# Side-chain swaps in a nanobody against a bacterial PIN domain

The target is a bacterial PIN domain-containing protein: MKFLLDTHILLWWLGNDNRLTSNERAVITNPEHLIFVSAASIWEMSIKKSLGKLSTPDNLLIVLKENNFQVLGIAAEHGLAIADLPKHHKDPFDRMLIVQAQTEGLILISQDSKFSQYDVPLLVS

The starting binder is a nanobody (VHH): EVQLVESGGGLVQPGGSLRLSCAASGRTDSIPVMAWYRQAPGKGRELVAGITRGGVTNYADSVKGRFTISRDNAKNTLYLQMNSLRPEDTAVYYCAASTNLYVDIDNLYPGDFDYWGQGTLVTVSS

Predicted structure:
Amino acid sequence: MKFLLDTHILLWWLGNDNRLTSNERAVITNPEHLIFVSAASIWEMSIKKSLGKLSTPDNLLIVLKENNFQVLGIAAEHGLAIADLPKHHKDPFDRMLIVQAQTEGLILISQDSKFSQYDVPLLVS
Amino acid sequence: EVQLVESGGGLVQPGGSLRLSCAASGRTDSIPVMAWYRQAPGKGRELVAGITRGGVTNYADSVKGRFTISRDNAKNTLYLQMNSLRPEDTAVYYCAASTNLYVDIDNLYPGDFDYWGQGTLVTVSS
């Protein structure tokens, strides 16, 4: 099965945060699962780091590789599909995650209730 | 290990001011975020303010404009300047520190903090 982490799930995983549920941890640790992290999440984290709002190590891509996470690039068709996405969610990074999950057939891992308003596969807790 | 010791609490009249201090000791070179939380009787702990090592701050709406968080990295000390105090500010105030490298100052949660002080009581009463 193929999963896409939202930005907060990634941060909670890397920080061993107890807001991450045991089901979410079990899915992410399963060696038969492919876990993707979007360039959109990396971009959002980089903005927050540059503003001093988020501490991240300078070696984030190495950390992702050590966790066996696949980095998902943003393709032109992902950018085009944004135009048709209903405006239930206004955060442009989260909107990109929804489009990428729809386009690439990925299951989103998120606790954001607004994602349930979309026709997108979501991990059931 | 990090140890946190608060001081500066006390009894103050409404409209008064207090300055809280929190001395950090131990392995303090890796504390990206520190915060003040408070807990009124019968209530859960709530964020008052947070600050990064670089000085980026976040304040609860209830204290914006009245309280100022600051941090002296050389002395490993966290401060809270509390002005225009009100009876609803009465609480035990806790210093908290996170060693988590991935804490977002805009989305602080009590579980982000590995280390807590014993608390200092602030009472605002006439």

The target site combines helical residues H8, L11, W12, L14, G15, K48 and L51 with two loop segments, D17 to R19 and G52 to P57. Numbering runs sequentially along each chain and follows no antibody scheme. All structures and effects on binding are computed, not measured.

Each round alters the running best. At first this is the starting nanobody, which has no reliable modelled placement on the target.

## Round 1: T52->H/V103->M

With T52->H/V103->M, predicted binding is weaker. The swaps enlarge side chains in the binder's CDR2 and CDR3 loops, respectively. Neither design has a dependable pose, so contacts cannot explain the difference.

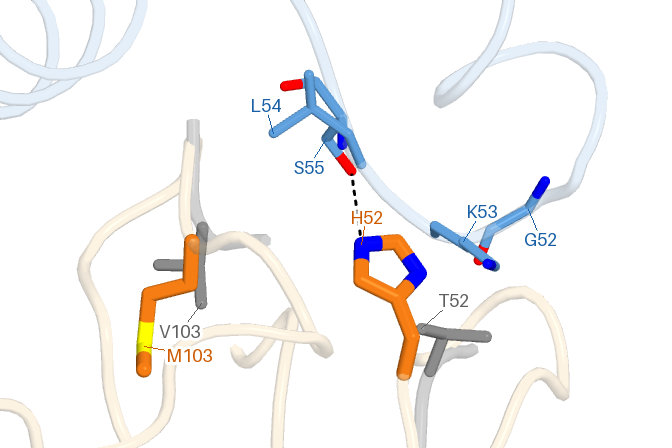
T52->H/V103->M beside target G52 to S55, with old side chains gray, new ones orange and target residues blue. Dashes in these pictures mark polar contacts in a single prediction; some don't hold up in repeat predictions, and the text doesn't count them.

## Round 2: Y102->E/Y109->R

Y102->E/Y109->R underperforms the starting design in silico. Two aromatic CDR3 residues become charged, and the binder's placement stays uncertain, leaving the cause open.

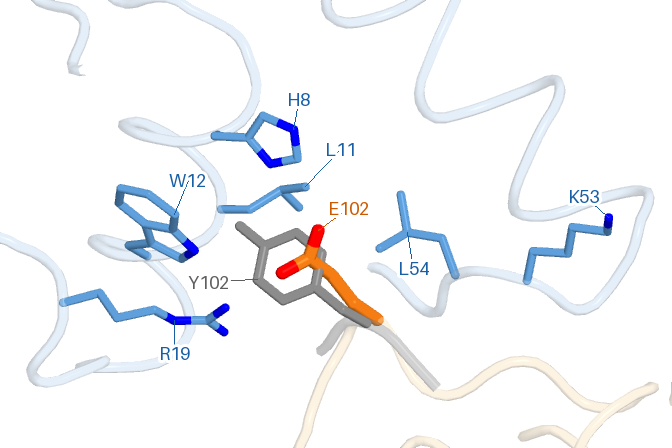
Y102->E with target H8, L11, W12, R19, K53 and L54, the old binder overlaid on the new pose.

## Round 3: I105->L/D106->E

The calculation disfavors I105->L/D106->E. Both CDR3 swaps are conservative, moving a branch point and lengthening an acid, but there is no trustworthy pose in which to interpret them.

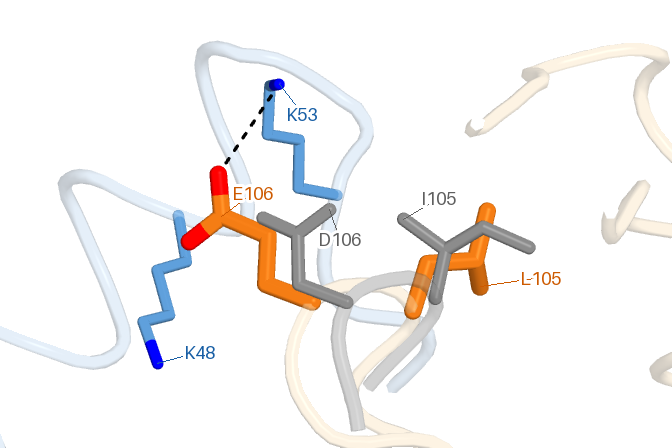
I105->L/D106->E near target K48 and K53.

## Round 4: D104->F/Y109->E

D104->F/Y109->E gives a poorer predicted binder. CDR3 trades an acid for a ring at one position and a ring for an acid at another, still without settling on the target. The starting design remains the running best.

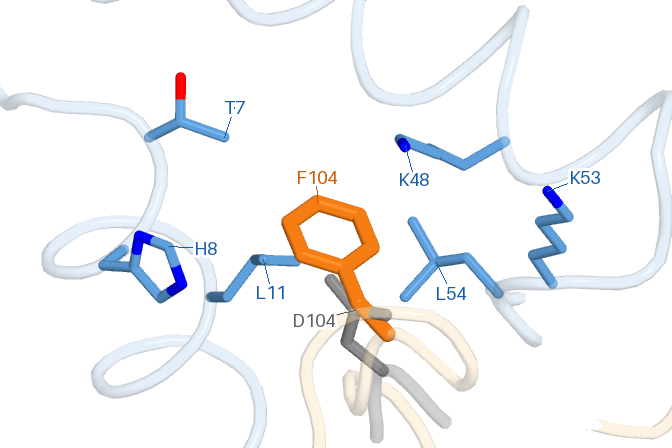
D104->F among target T7, H8, L11, K48, K53 and L54.

## Round 5: L101->P/Y109->S

After L101->P/Y109->S, predicted binding is far stronger, and both CDR3 swaps are carried forward. A defined pose emerges, in which binder S109 hydrogen-bonds to target R19 while P101 only grazes target S55.

Proline restricts the backbone and serine removes bulk, so the pair may help the loop adopt a shape that fits. Neither swap is tested alone, so the gain belongs to the pair.

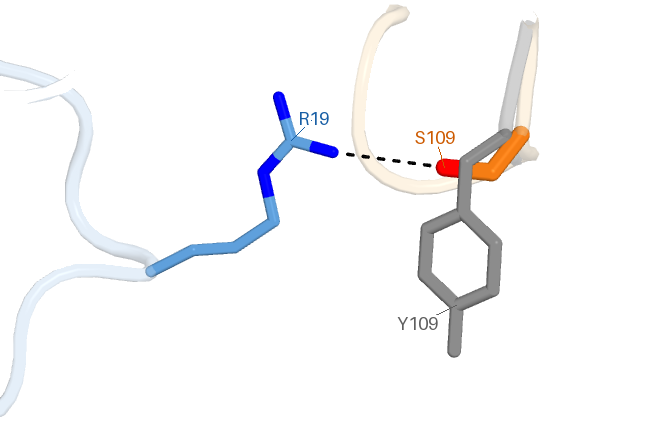
Y109->S beside target R19, with the old binder superimposed on the new pose.

## Round 6: G111->S

The modelled interaction gets stronger with G111->S, which joins the running best. The CDR3 glycine had only marginal contact with target R19, whereas serine offers a hydroxyl and hydrogen-bonds to target D17.

Neighbors adjust as well. The backbone of binder N107 gains a hydrogen bond to target R19, S109 shifts from bonding with that arginine to resting against it, and Y102 loses its packing with target S55. The benefit may come from this rearrangement as much as from the serine's own bond.

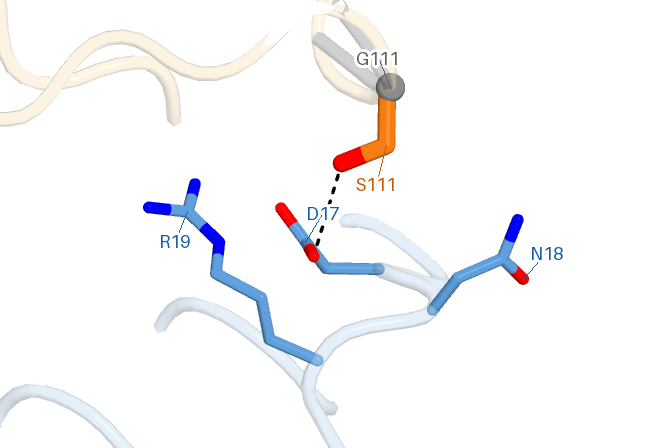
G111->S with target D17, N18 and R19, the old binder overlaid on the new pose.

## Round 7: N100->Y/Y102->M

N100->Y/Y102->M makes predicted binding much weaker. In the running best, N100 hydrogen-bonds to the backbone of target G15, and the Y102 ring lies against target L11, L14, G15, T56 and P57. The variant has no reliable pose. A bulky ring may not fit where the small amide sat, and flexible methionine may cover the largely nonpolar patch poorly, but the two effects cannot be separated.

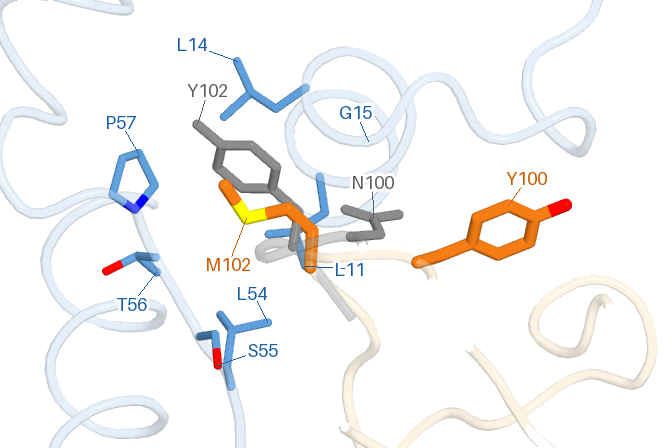
N100->Y/Y102->M near target L11, L14, G15 and L54 to P57.

## Round 8: T52->N/D112->T

T52->N/D112->T outperforms the running best in silico, and both swaps are kept. In CDR2, T52 scarcely reached target G52, while N52 hydrogen-bonds to its backbone. In CDR3, D112 formed a salt bridge with target R19 but also sat close to the negative charge of target D17. Neutral T112 hydrogen-bonds to R19 without that repulsion.

Target D17 now bonds with binder N100 instead of S111. Packing is lost between binder Y102 and target L11, and between binder S109 and target R19. Charge relief, the new backbone bond or both could account for the gain.

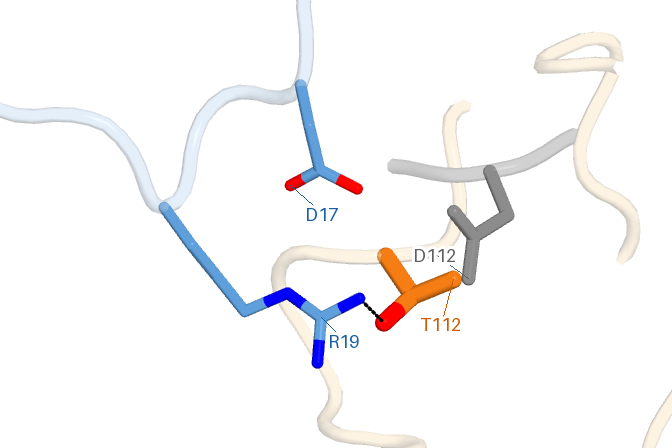
D112->T beside target D17 and R19.

## Round 9: P101->Y/S111->M

Predicted binding is essentially unchanged by P101->Y/S111->M, so the running best stands. Binder Y101 skims target S55, as proline did. M111 settles against target N18 and R19, which serine only brushed, and binder Y102 picks up target S55. The added packing brings no net benefit, and proline is apparently replaceable in this setting.

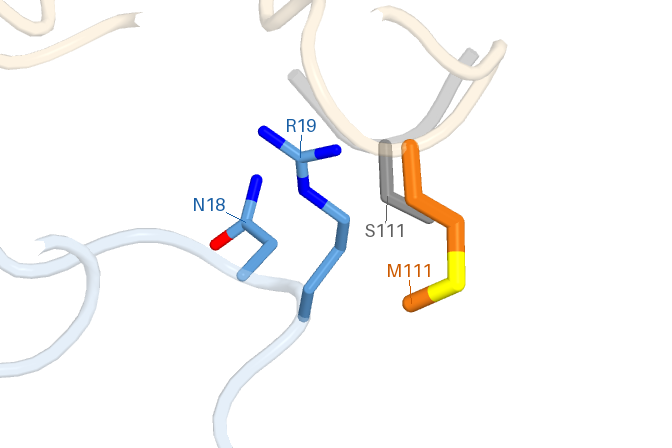
S111->M next to target N18 and R19.

## Round 10: V56->L

V56->L yields a poorer predicted binder. The CDR2 valine rests on target G52, and leucine extends that contact to target K53, while binder Y102 gains target S55. These contacts do not explain the decline, although compact valine may simply suit this spot better.

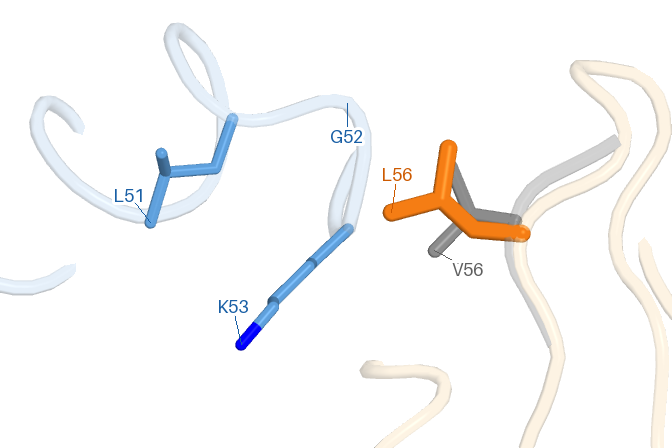
V56->L beside target L51, G52 and K53.

## Round 11: Y102->W

With Y102->W, the modelled interaction gets weaker. Both rings lie against target L14, T56 and P57, but tryptophan gives up target G15 and meets S55 instead. The larger ring seems to match the space between the target's helix and loop less well.

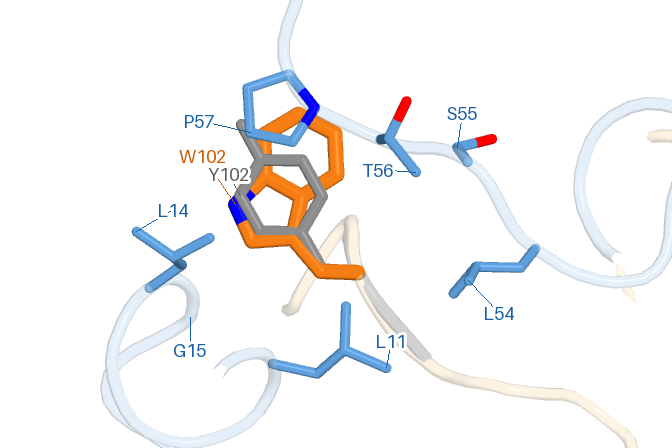
Y102->W among target L11, L14, G15 and L54 to P57.

## Round 12: N52->T/V103->F

N52->T/V103->F is strongly disfavored by the calculation. Threonine forfeits the hydrogen bond to target G52. Binder V103 hardly met target K53 and L54, whereas F103 presses against target S55 and bonds with it backbone to backbone.

Binder N100 exchanges its bond to target D17 and its packing against G15 for a bond to the G15 backbone. Binder D104 gains contact with target L54, and S109 bonds to target R19. The bulky ring may push CDR3 into a less favorable arrangement, though the swap at 52 could contribute.

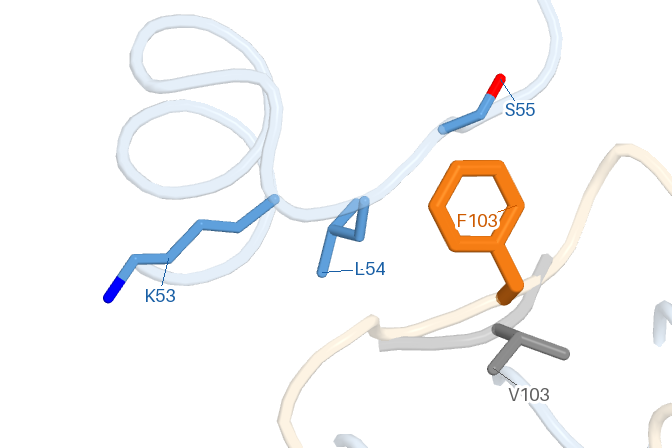
V103->F near target K53, L54 and S55.

## Round 13: D106->W

Predicted binding is far weaker with D106->W. Tryptophan still lies against target K53 but cannot replace the aspartate's salt bridge to it. Hydrogen bonds also disappear between binder D104 and target H8, and between the N107 backbone and target R19. New packing by binder Y102 and T112 does not compensate, suggesting that the charge pair helps hold this stretch of CDR3 in place.

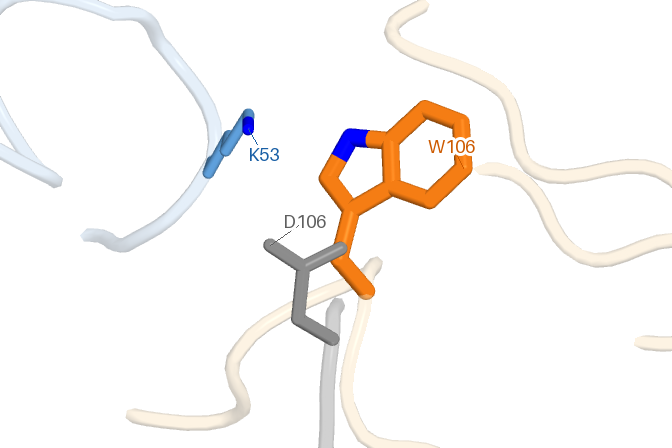
D106->W beside target K53.

## Round 14: N52->K/D106->R

N52->K/D106->R underperforms by a wide margin in silico. The swaps replace the amide bonded to target G52 and the acid paired with target K53, and the pose becomes uncertain. Adding positive charges near target K48 and K53 plausibly causes repulsion.

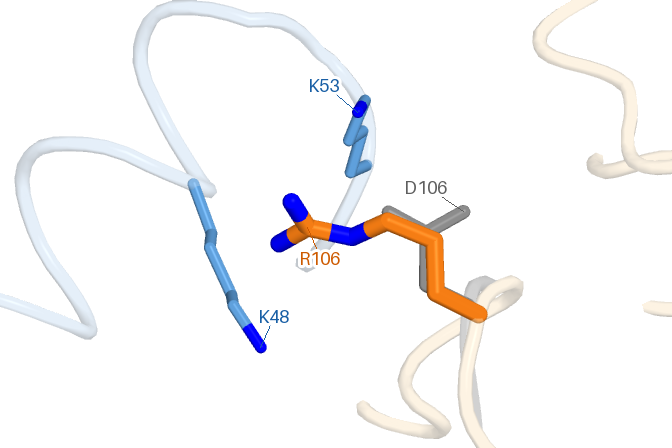
D106->R with target K48 and K53, the variant overlaid on the earlier design's pose.

## Round 15: L108->G

L108->G produces a much poorer predicted binder. The CDR3 leucine made only glancing contact with target R19, and glycine has no persistent contact at all. The larger change is nearby, where binder D104 and N107 both lose their hold on target H8. Leucine probably supports the loop's shape, which flexible glycine would loosen.

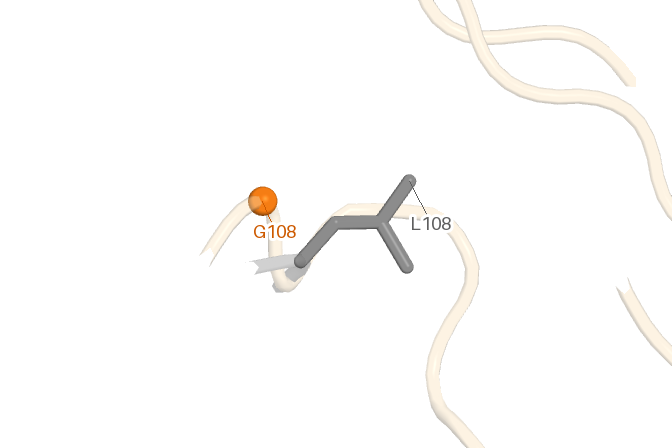
L108->G with the old binder overlaid on the new pose and no target residue near enough to draw.

## Round 16: I105->D

The modelled interaction gets far weaker with I105->D. Binder I105 lay against target K53 and shared a main-chain hydrogen bond with it, but the variant cannot be placed reliably. Although an acid near lysine looks attractive, this position appears to need nonpolar bulk, perhaps to keep the backbones aligned.

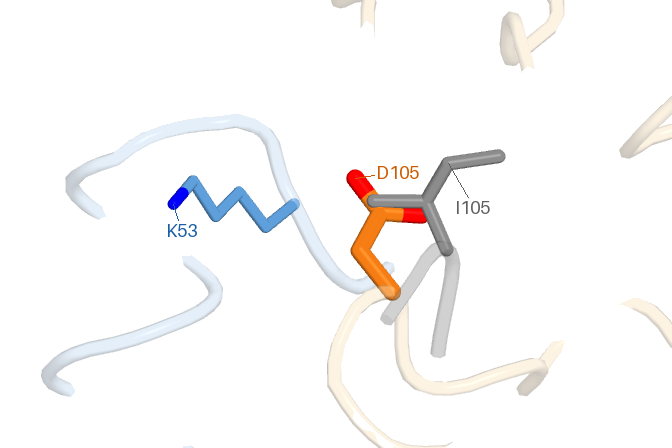
I105->D next to target K53.

## Round 17: N52->T/S111->R

N52->T/S111->R leaves predicted binding about level and is not carried forward. The bond to target G52 is lost, while binder R111 bonds to the backbone of target N18 and lies along R19. Binder Y102 also gains target S55.

The swaps may offset each other, or both may matter little. Because N52->T is tolerated here, V103->F becomes the likelier cause of the large drop in round 12.

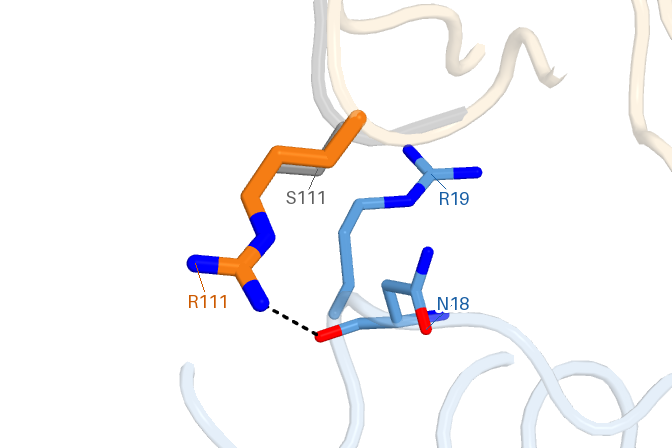
S111->R beside target N18 and R19.

## Round 18: V56->W/D106->Q

The calculation heavily disfavors V56->W/D106->Q. Binder W56 spreads over target L51, G52 and K53 and bonds to the L51 backbone. Q106 stays against target K53 but loses the salt bridge. That loss echoes round 13, although round 10 suggests that extra bulk at 56 may also carry a cost.

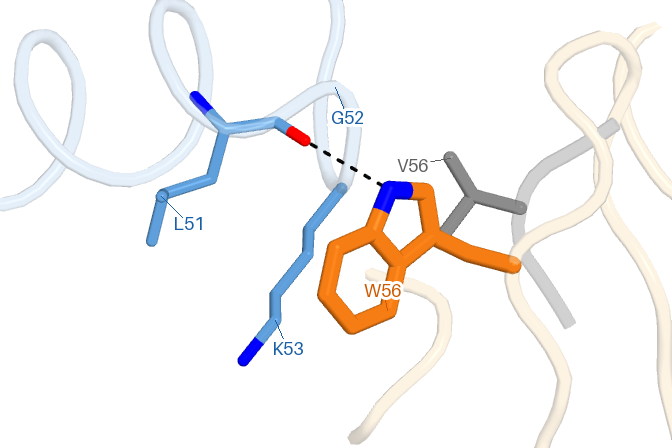
V56->W with target L51, G52 and K53.

## The design with T52->N/L101->P/Y109->S/G111->S/D112->T

The best design overall comes from round 8 and is a far better predicted binder than the start, with a confidently modelled interface.

Its sequence is: EVQLVESGGGLVQPGGSLRLSCAASGRTDSIPVMAWYRQAPGKGRELVAGINRGGVTNYADSVKGRFTISRDNAKNTLYLQMNSLRPEDTAVYYCAASTNPYVDIDNLSPSTFDYWGQGTLVTVSS

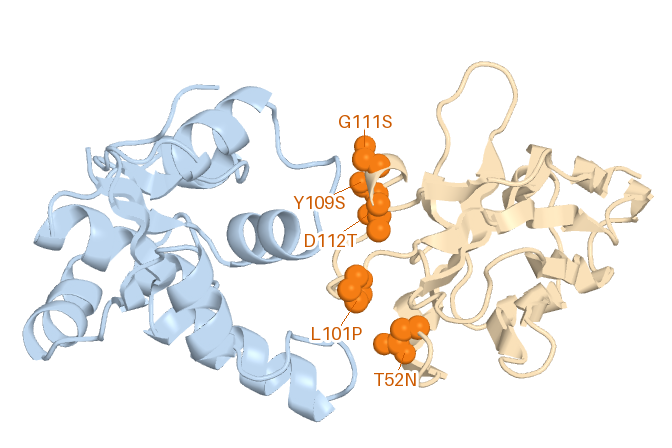
The final complex, with the target pale blue, the binder pale orange and side chains that differ from the start as orange spheres.

## What this target wants from a binder

The predictions favor an interface carried by CDR3, with acids facing the target's lysines. Binder D106 pairs with target K53, and D104 pairs with target K48 while bonding to H8. Between them, nonpolar I105 lies along target K53. Binder Y102 covers target L14, G15, T56 and P57, where tyrosine is preferred to tryptophan.

Around this core, the favored design uses small, neutral polar residues: N100 toward target D17, N107 toward target H8 and R19, and T112 toward target R19. CDR2 meets target G52 with N52 and compact V56, though the evidence for asparagine is less decisive. Binder positions 101 and 111 accept larger residues in the combinations tried.

The calculations argue against removing the acid at binder position 106, placing one at 105, or enlarging 56 and probably 103. An acid close to target D17 may also be costly. They favor keeping L108 despite its slight contact, since a residue that seems to support the loop can matter more to predicted binding than added contact with the target.